Side-chain substitutions in an antibody against a DUF4087 protein

The starting design is an antibody Fv modelled against a DUF4087 domain-containing protein from Pseudomonadota, with both chains resting on a surface of loops, strands and helices. All structures and binding outcomes here are computed, not measured.

Target sequence: MRKFLPLAILILSSYVFASELRCGWLQNPIPANQWLIDKDGTWDISLEGGYSAPGIEKLKDFPDDQFVKTNGNYGYGCSCNRVDVNKSDKKVTKIYSSKILPLSRYETDKTLPKP

Starting design: VH: EVQLVESGGGLVQPGGSLRLSCAASGFTFSDYDMNWVRQAPGKGLEWVGEIDSKKSGYTTHYAESVKGRFTISRDDSKNSLYLQMNSLKTEDTAVYYCARELGYDKDTGEFHYGFDPWGQGTTVTVSS VL: DIVMTQTPLSLSVTPGQPASISCKSSQSFDELEGFSLLNWVLQKPGQSPQRLIYEASKRASGVPDRFSGSGSGTDFTLKISRVEAEDVGVYYCMQVLGTWTFGQGTKLEIK

Structure prediction before any mutation:
């Protein structure tokens, strides 16, 4: 019985998962509930009941002129976010960075749902 | 006048350590994310890492080339940014700049994202 | 990872003539129609870098109007309408959306 021992290619340590840039509506209509709406759908960031994406503190507070208040101090704005996602769960699993974008940019974008 | 002044550069052997400082003046230092950028002799600019403002929780991020070896810190009471460099390699030889990160300016409505100002730089030489 | 590629890497220009520098990114920044966060940075000989252009096309304070930036998506251009001796240096594009990544630099010289 001959054993063929293939040289184990240990390349897992060099394998790097790429983050994604996802831009669209950042919704926070009530406390502890945040999600990103982009051209590919809705991506959960935090949910009441305990989910909060690692790196959520990277989300910038929107200034008044780049934010639409829909419920007291809660509402939505536009941002581009460098993230990891779980596509089957439609969840953001890590946030690396976030930048505020003009509100007006997505008002005319037909690839996005209305906020 | 908004100013950044780096110090602490010098000659060090491979495997050694060095600590750089950046003194800030002319602006409210604690409101801004701060960055280190380096430039090897005859080469281009390379981002090294950042430390977030007080409001953003002082979180740090690093380029892969320095992760685990370099540590960025700040002391807002002294208007100072620091770069602790450990396990230095010859490829870390460079001029090191500190830079203030700009963002959205609500007063003007401008999206200033970028670095302004930059310091004058301090030279680190790692050689055997 | 995002790679920023500049062309040319070196440019020699007669004073008073125009110059043009291209910057291409490996990923599109222009998820937003007509909006980009791309920077141009100038490093004059013996000096530290200084911000030249922000938001792809807006001049930083004190930058002469002979400098103009344009582009969107993956393709960006810096133009100098009439090169002057003080414009000598190395020009870098820098993307700021997601990460801070520089192009290789373009050295501008006077003939």
């Amino acid at each position: 019985m001959r054993k063929f021992l293939p040289l184990a290619i240990l390349i897992l340590s060099s394998y790097v998962f790429a983050s994604e840039l996802r831009c669209g509506w950042l919704q926070n209509p009530i406390p502890a509930n945040q999600w990103l709406i982009d051209k590919d759908g809705t991506w959960d960031i935090s949910l009441e009941g305990g989910y909060s994406a690692p790196g959520i503190e990277k989300l910038k507070d929107f200034p008044d002129d780049q934010f639409v208040k829909t419920n007291g101090n809660y509402g939505y704005g536009c941002s581009c976010n460098r993230v990891d996602v779980n596509k089957s769960d439609k969840k953001v699993t890590k946030i690396y960075s976030s930048k505020i974008l003009p509100l007006s940019r997505y008002e005319t974008d037909k690839t996005l749902p209305k906020p | 006048e908004v100013q950044l002044v780096e110090s602490g550069g010098g000659l060090v052997q491979p495997g050694g350590s060095l600590r750089l400082s950046c003194a800030a003046s002319g602006f409210t230092f604690s409101d801004y994310d701060m960055n280190w950028v380096r430039q090897a002799p005859g080469k281009g600019l390379e981002w090294v890492g950042e430390i977030d403002s007080k409001k953003s929780g002082y979180t740090t991020h690093y380029a892969e080339s320095v992760k685990g070896r370099f540590t960025i810190s700040r002391d807002d009471s002294k208007n100072s940014l620091y770069l602790q460099m450990n396990s230095l390699k010859t490829e870390d030889t460079a001029v090191y700049y500190c830079a203030r990160e700009l963002g959205y300016d609500k007063d003007t409505g401008e999206f200033h994202y970028g670095f302004d100002p930059w310091g004058q730089g301090t030279t680190v030489t790692v050689s055997s | 990872d995002i790679v920023m590629t500049q062309t040319p890497l070196s440019l020699s220009v007669t004073p008073g003539q125009p110059a043009s520098i291209s910057c291409k990114s490996s990923q599109s920044f222009d998820e937003l129609e007509g909006f980009s966060l791309l920077n141009w940075v100038l490093q004059k000989p013996g000096q530290s870098p200084q911000r030249l252009i922000y938001e792809a096309s807006k001049r930083a304070s004190g930058v002469p109007d002979r400098f103009s930036g344009s582009g969107s998506g993956t393709d960006f251009t810096l133009k100098i309408s009439r090169v002057e001796a003080e414009d000598v240096g190395v020009y870098y594009c820098m993307q700021v959306l997601g990460t801070w990544t520089f192009g290789q630099g373009t050295k501008l010289e006077i003939k």

The prefixes H: and L: mark the antibody's heavy and light chains, and unprefixed residues belong to the target. Numbering is sequential along each chain.

In CDR-H3, H:Phe111 lies against Ile100, Leu101 and Pro102, H:Tyr104 against Pro63, Asp65 and Gln66, and H:Tyr113 against Lys99. H:Asp33 forms a salt bridge with Lys60. CDR-L1 covers Leu101, Pro102, Arg105 and Tyr106, while CDR-L3 meets the strands. Each variant is made from, and compared with, the best design so far, called the parent sequence.

L:T99Y brings no clear change in predicted affinity. The threonine in CDR-L3 has no stable partner, whereas the tyrosine rests on Arg82. An added contact need not mean a better design, and the substitution is not kept.

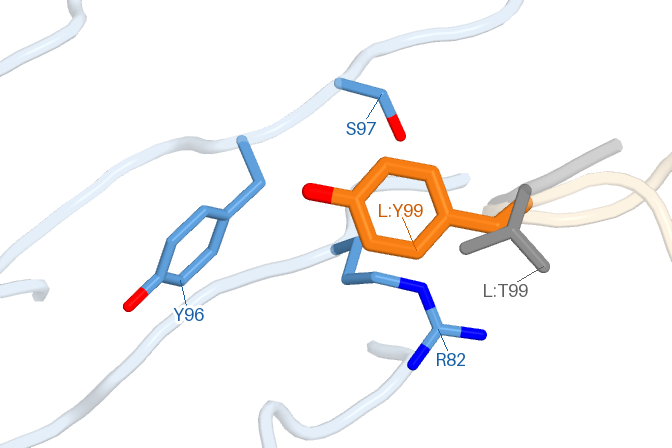
L:T99Y is shown near Arg82, Tyr96 and Ser97, with the old side chain gray, the new one orange and target residues blue. The close-ups each come from a single predicted structure, whose polar contacts are dashed; only those that persist from model to model count as bonds in the text.

H:F111S with L:L32F is predicted to make the antibody bind far worse. Serine removes the ring that covers Ile100 to Pro102, while phenylalanine adds bulk where leucine meets Arg105 and Tyr106. The variant cannot be placed reliably on the target, and either change could be responsible.

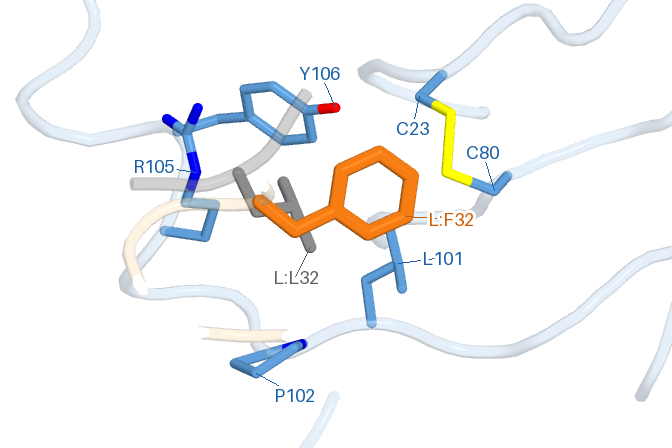
L:L32F is overlaid on the parent's pose near Cys80, Arg105 and Tyr106.

With H:D52W, the antibody is expected to bind far less tightly. This CDR-H2 aspartate has no persistent target contact, so a lost contact does not explain the result. The large indole may crowd the loop or the interface, but there is no dependable pose to confirm it.

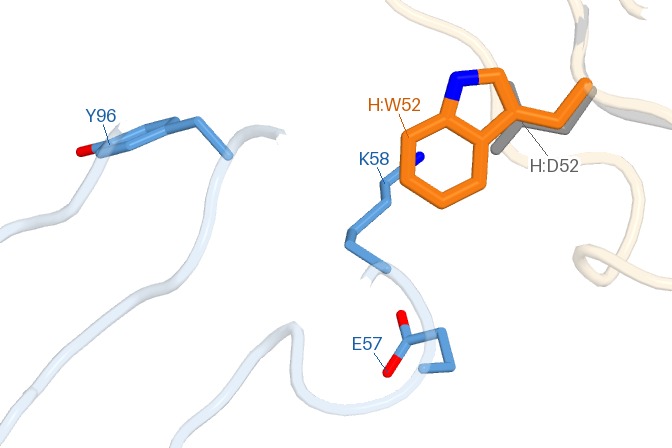
H:D52W is overlaid on the parent's pose near Glu57, Lys58 and Tyr96.

In silico, H:S56D with L:T99E should raise affinity. Where the CDR-H2 serine only grazes Lys60, aspartate forms a salt bridge with it and hydrogen-bonds to the backbone of Asp61, despite that residue's like charge. H:Asp52 now pairs with Lys60 too, while L:Glu99 merely brushes Ser97. Acidic groups gathering around the lysine are a plausible cause, though neither substitution is tested alone. Both enter the parent sequence.

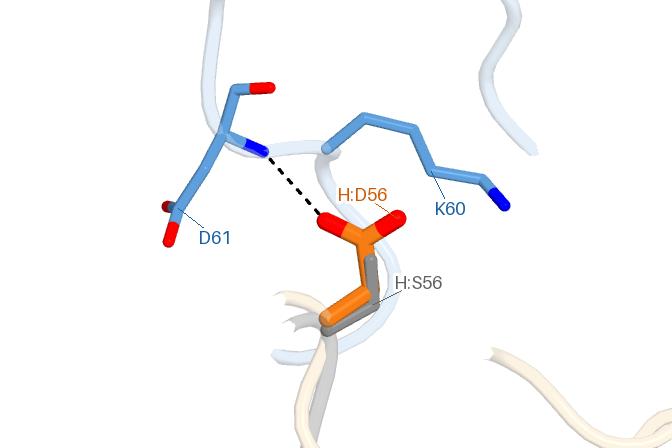
H:S56D is shown beside Lys60 and Asp61, with the old binder overlaid on the new pose.

For H:Y104H, L:L32Y and L:F35E together, the computed verdict is a loss. In the parent, H:Tyr104 hydrogen-bonds to Asp65 and Gln66, L:Leu32 touches Cys23, Cys80 and Tyr106, and L:Phe35 covers Leu101, Pro102 and Arg105. A carboxylate probably suits that leucine and proline poorly, but the variant's placement is uncertain and the effects cannot be separated.

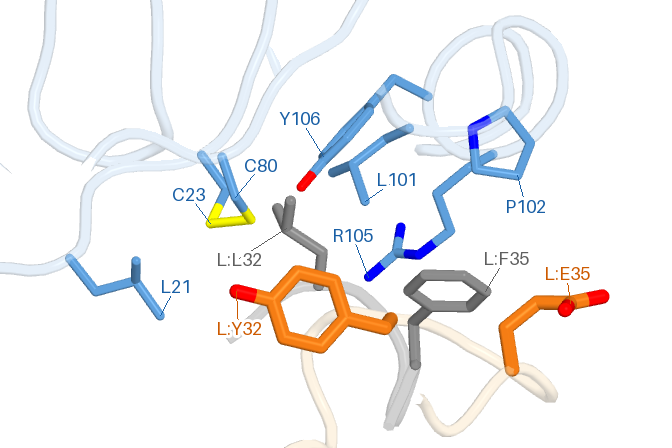
L:L32Y and L:F35E are shown with Cys80, Leu101, Pro102, Arg105 and Tyr106.

L:E33R improves predicted affinity over the parent sequence. The CDR-L1 glutamate sits close to Asp109, another negative charge. Arginine turns that likely repulsion into a salt bridge, hydrogen-bonds to Thr111 and lies against Tyr106 and Leu112. Elsewhere, L:Glu55 gains a salt bridge to Arg105 and H:Asp56 loses its bridge to Lys60. Made alone, this substitution earns the credit, and it is carried forward.

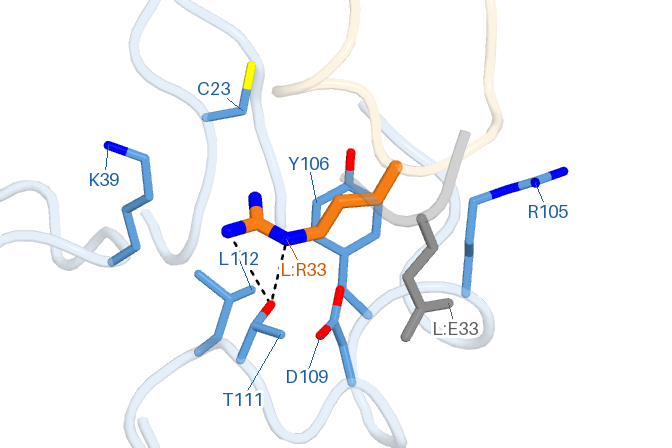
L:E33R is shown among Tyr106, Asp109, Thr111 and Leu112.

H:D56Y, L:R33E and L:G98D together make modelled binding worse. H:Tyr56 keeps the aspartate's contacts with Lys60 and the Asp61 backbone, and L:Asp98 gains a salt bridge to Arg82. However, L:Glu33 gives up the arginine's whole network and only skims Arg105. That loss, along with broken heavy-chain salt bridges to Lys60 and Lys99, probably outweighs the new pairing.

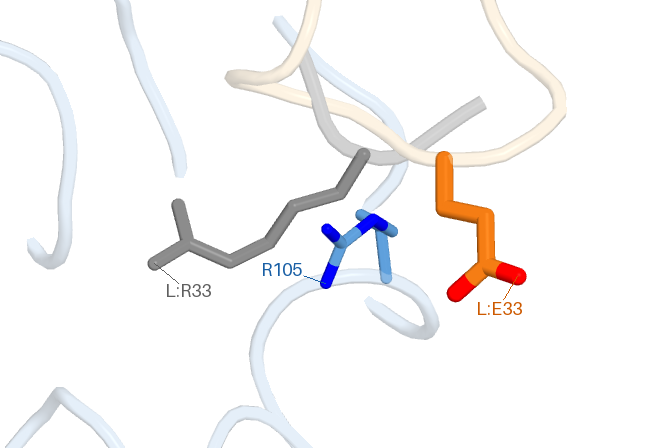
L:R33E is shown near Arg105, with the old binder overlaid on the new pose.

With H:F111Y and L:R33E, the antibody is expected to bind much less tightly. No trustworthy pose emerges. Glutamate again removes the partner of Asp109, and tyrosine brings a hydroxyl to a largely nonpolar patch, where it may be costly to bury.

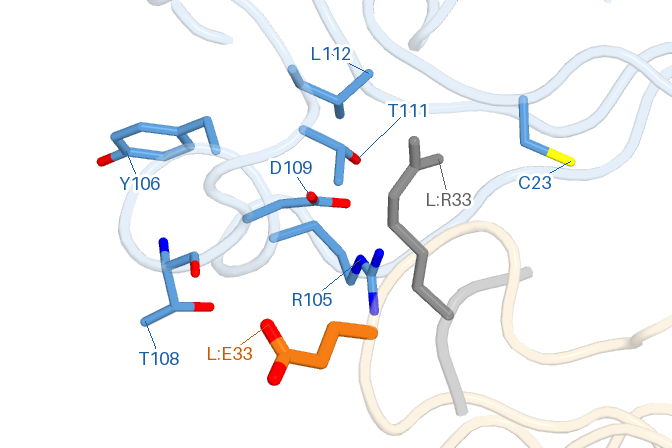
L:R33E is shown with Tyr106, Asp109, Thr111 and Leu112.

In silico, H:Y104F, H:F111L and L:L32K should lower affinity sharply. H:Tyr104, which hydrogen-bonds to Asp65, loses its hydroxyl, the ring over Ile100 to Pro102 gives way to a smaller side chain, and a charge replaces the leucine beside Cys80. Any of these could matter, and the model does not settle on a binding position.

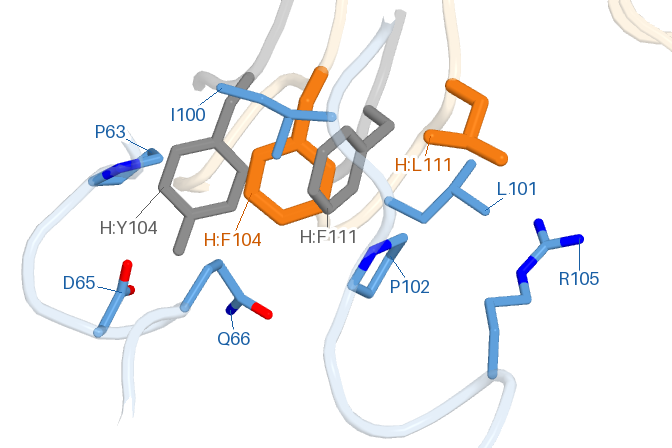
H:F111L and H:Y104F are shown with Pro63, Asp65, Gln66, Ile100, Leu101 and Pro102.

For L:G98D, L:E99Y and L:W100Y, the predicted verdict is a gain. Glycine hardly reaches the target's strands, but L:Asp98 forms a salt bridge with Arg82 and a hydrogen bond with Ser97. L:Tyr99 replaces an unengaged glutamate, resting on Ser97 and hydrogen-bonding to the Tyr96 backbone. L:Tyr100, like the tryptophan, only grazes Lys99, and H:Asp56 regains its bridge to Lys60. A closer fit to the strands likely helps, though no substitution is isolated. All three join the parent sequence.

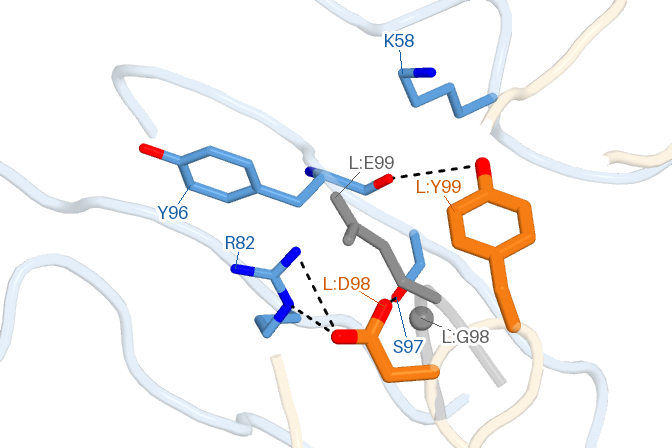
L:G98D and L:E99Y are shown beside Arg82, Tyr96 and Ser97.

H:D56S, H:F111N and L:R33E bring a steep decline in predicted affinity. Serine cannot form the salt bridge to Lys60, polar asparagine replaces the ring over Ile100 to Pro102, and glutamate returns a negative charge to the position that pairs with Asp109. All three may contribute, but the modelled complex is too uncertain to show how.

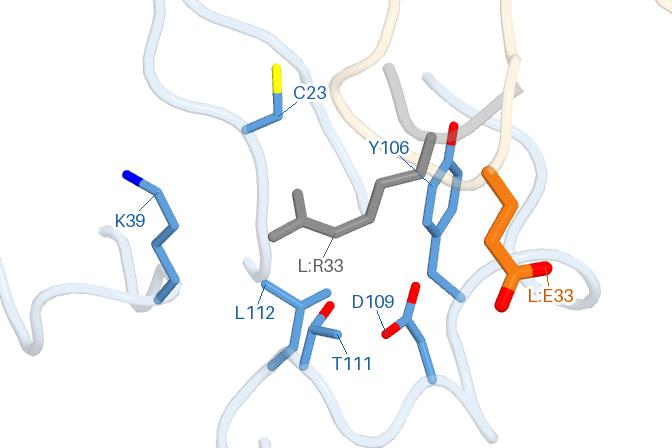
L:R33E is overlaid on the parent's pose near Tyr106, Asp109, Thr111 and Leu112.

L:G34Y, L:F35Y and L:L97W are predicted to make the antibody bind worse. Each keeps its predecessor's contacts: L:Tyr34 with Arg105, L:Tyr35 with Leu101, Pro102 and Arg105, and L:Trp97 with Leu21. The larger side chains find no new partners and L:Arg33 slips off Leu112, but the contacts do not clearly explain the decline.

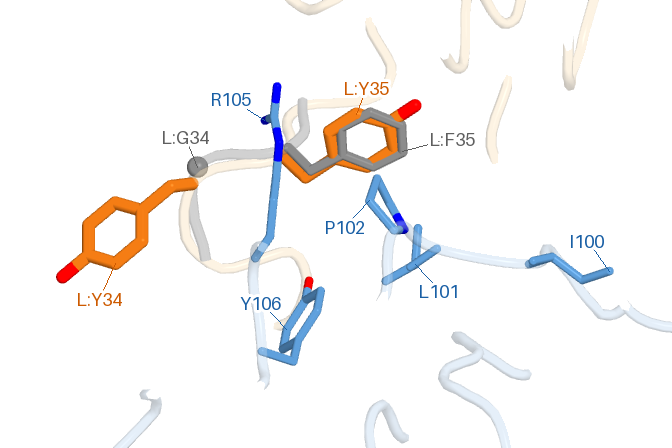
L:F35Y and L:G34Y are shown with Leu101, Pro102, Arg105 and Tyr106.

With H:D33Q, the antibody is expected to bind about as tightly. The CDR-H1 aspartate forms a salt bridge with Lys60, whereas neutral glutamine makes no lasting contact. H:Asp56 also loses its bridge, but H:Asp52 still pairs with the lysine, which may be enough. The parent sequence stays as it is.

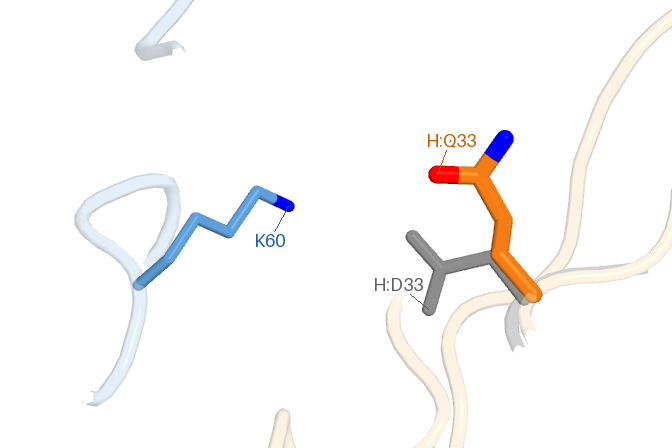
H:D33Q is shown near Lys60.

In silico, H:Y104N with L:V96E should leave affinity roughly unchanged. Asparagine covers less of the target loop than tyrosine, yet still touches Pro63 and hydrogen-bonds to Asp65 and Gln66. In CDR-L3, glutamate trades the valine's backbone hydrogen bond to Lys99 for a salt bridge. The changes may each be harmless or may offset one another, and neither is kept.

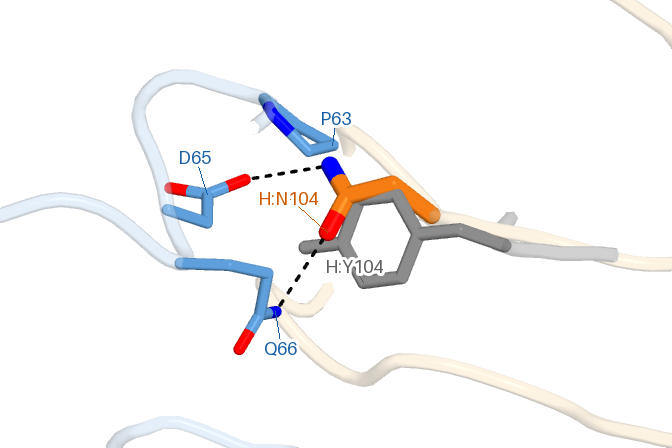
H:Y104N is shown beside Pro63, Asp65 and Gln66.

For H:D33A, H:D52F and L:R33Y, the computed verdict is a loss. Alanine scarcely reaches Lys60, and phenylalanine lies against Lys58 and Lys60 without matching their charge. All three aspartate bridges to Lys60 disappear, although H:Glu101 supplies a new one. L:Tyr33 touches Tyr106 and hydrogen-bonds to Asp109 but cannot form the arginine's salt bridge. Weaker charge pairing at either site could account for the result.

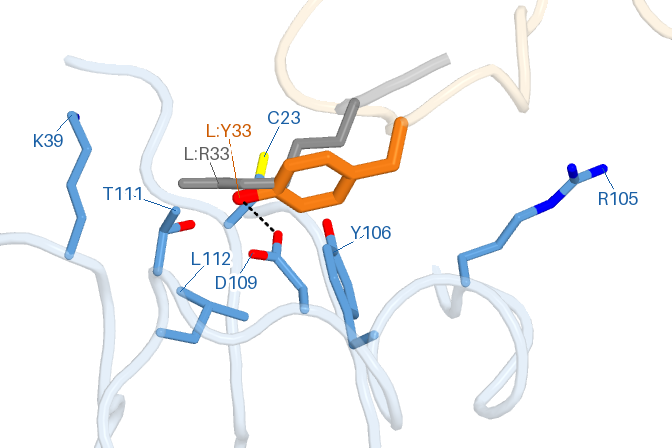
L:R33Y is shown with Tyr106, Asp109, Thr111 and Leu112.

The best design overall differs from the start by H:S56D, L:E33R, L:G98D, L:T99Y and L:W100Y. It is predicted to bind far better than the starting design, and its interface is modelled with confidence.

Final design: VH: EVQLVESGGGLVQPGGSLRLSCAASGFTFSDYDMNWVRQAPGKGLEWVGEIDSKKDGYTTHYAESVKGRFTISRDDSKNSLYLQMNSLKTEDTAVYYCARELGYDKDTGEFHYGFDPWGQGTTVTVSS VL: DIVMTQTPLSLSVTPGQPASISCKSSQSFDELRGFSLLNWVLQKPGQSPQRLIYEASKRASGVPDRFSGSGSGTDFTLKISRVEAEDVGVYYCMQVLDYYTFGQGTKLEIK

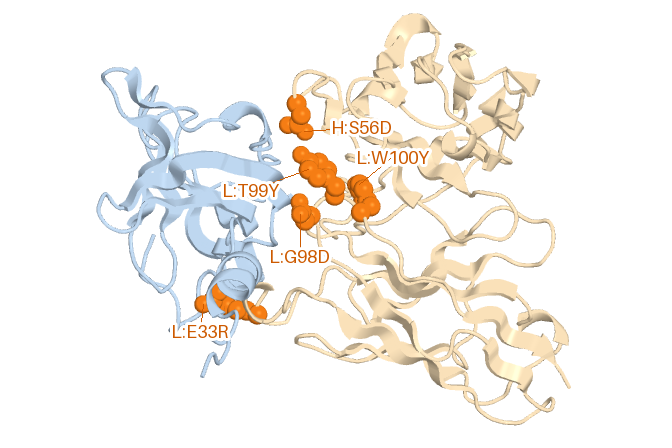
The final complex is shown with the target pale blue, the binder pale orange and the side chains that differ from the start as orange spheres.

Against this target, the predictions favor matched charges around a nonpolar patch. The clearest preference is for L:Arg33, whose long, positive side chain reaches Asp109 and Thr111. The best design also sets H:Asp33, H:Asp52 and H:Asp56 around Lys60, though the first can become glutamine at no clear cost. On the strands, L:Asp98 offers an acid to Arg82 and L:Tyr99 a ring to Ser97, a pair favored only as part of a combined change.

Over Ile100 to Pro102, the predictions favor keeping the aromatic H:Phe111 and L:Phe35, with the nonpolar L:Leu32 nearby. Every variant that replaces H:Phe111 fares far worse, although each carries other substitutions too. H:Tyr104 appears more adaptable, since a hydrogen-bonding asparagine is tolerated there alongside L:V96E. The predictions argue against an acid facing Asp109, bulky rings in place of H:Asp52, polar or charged groups on the nonpolar patch, and extra light-chain bulk that finds no new partner.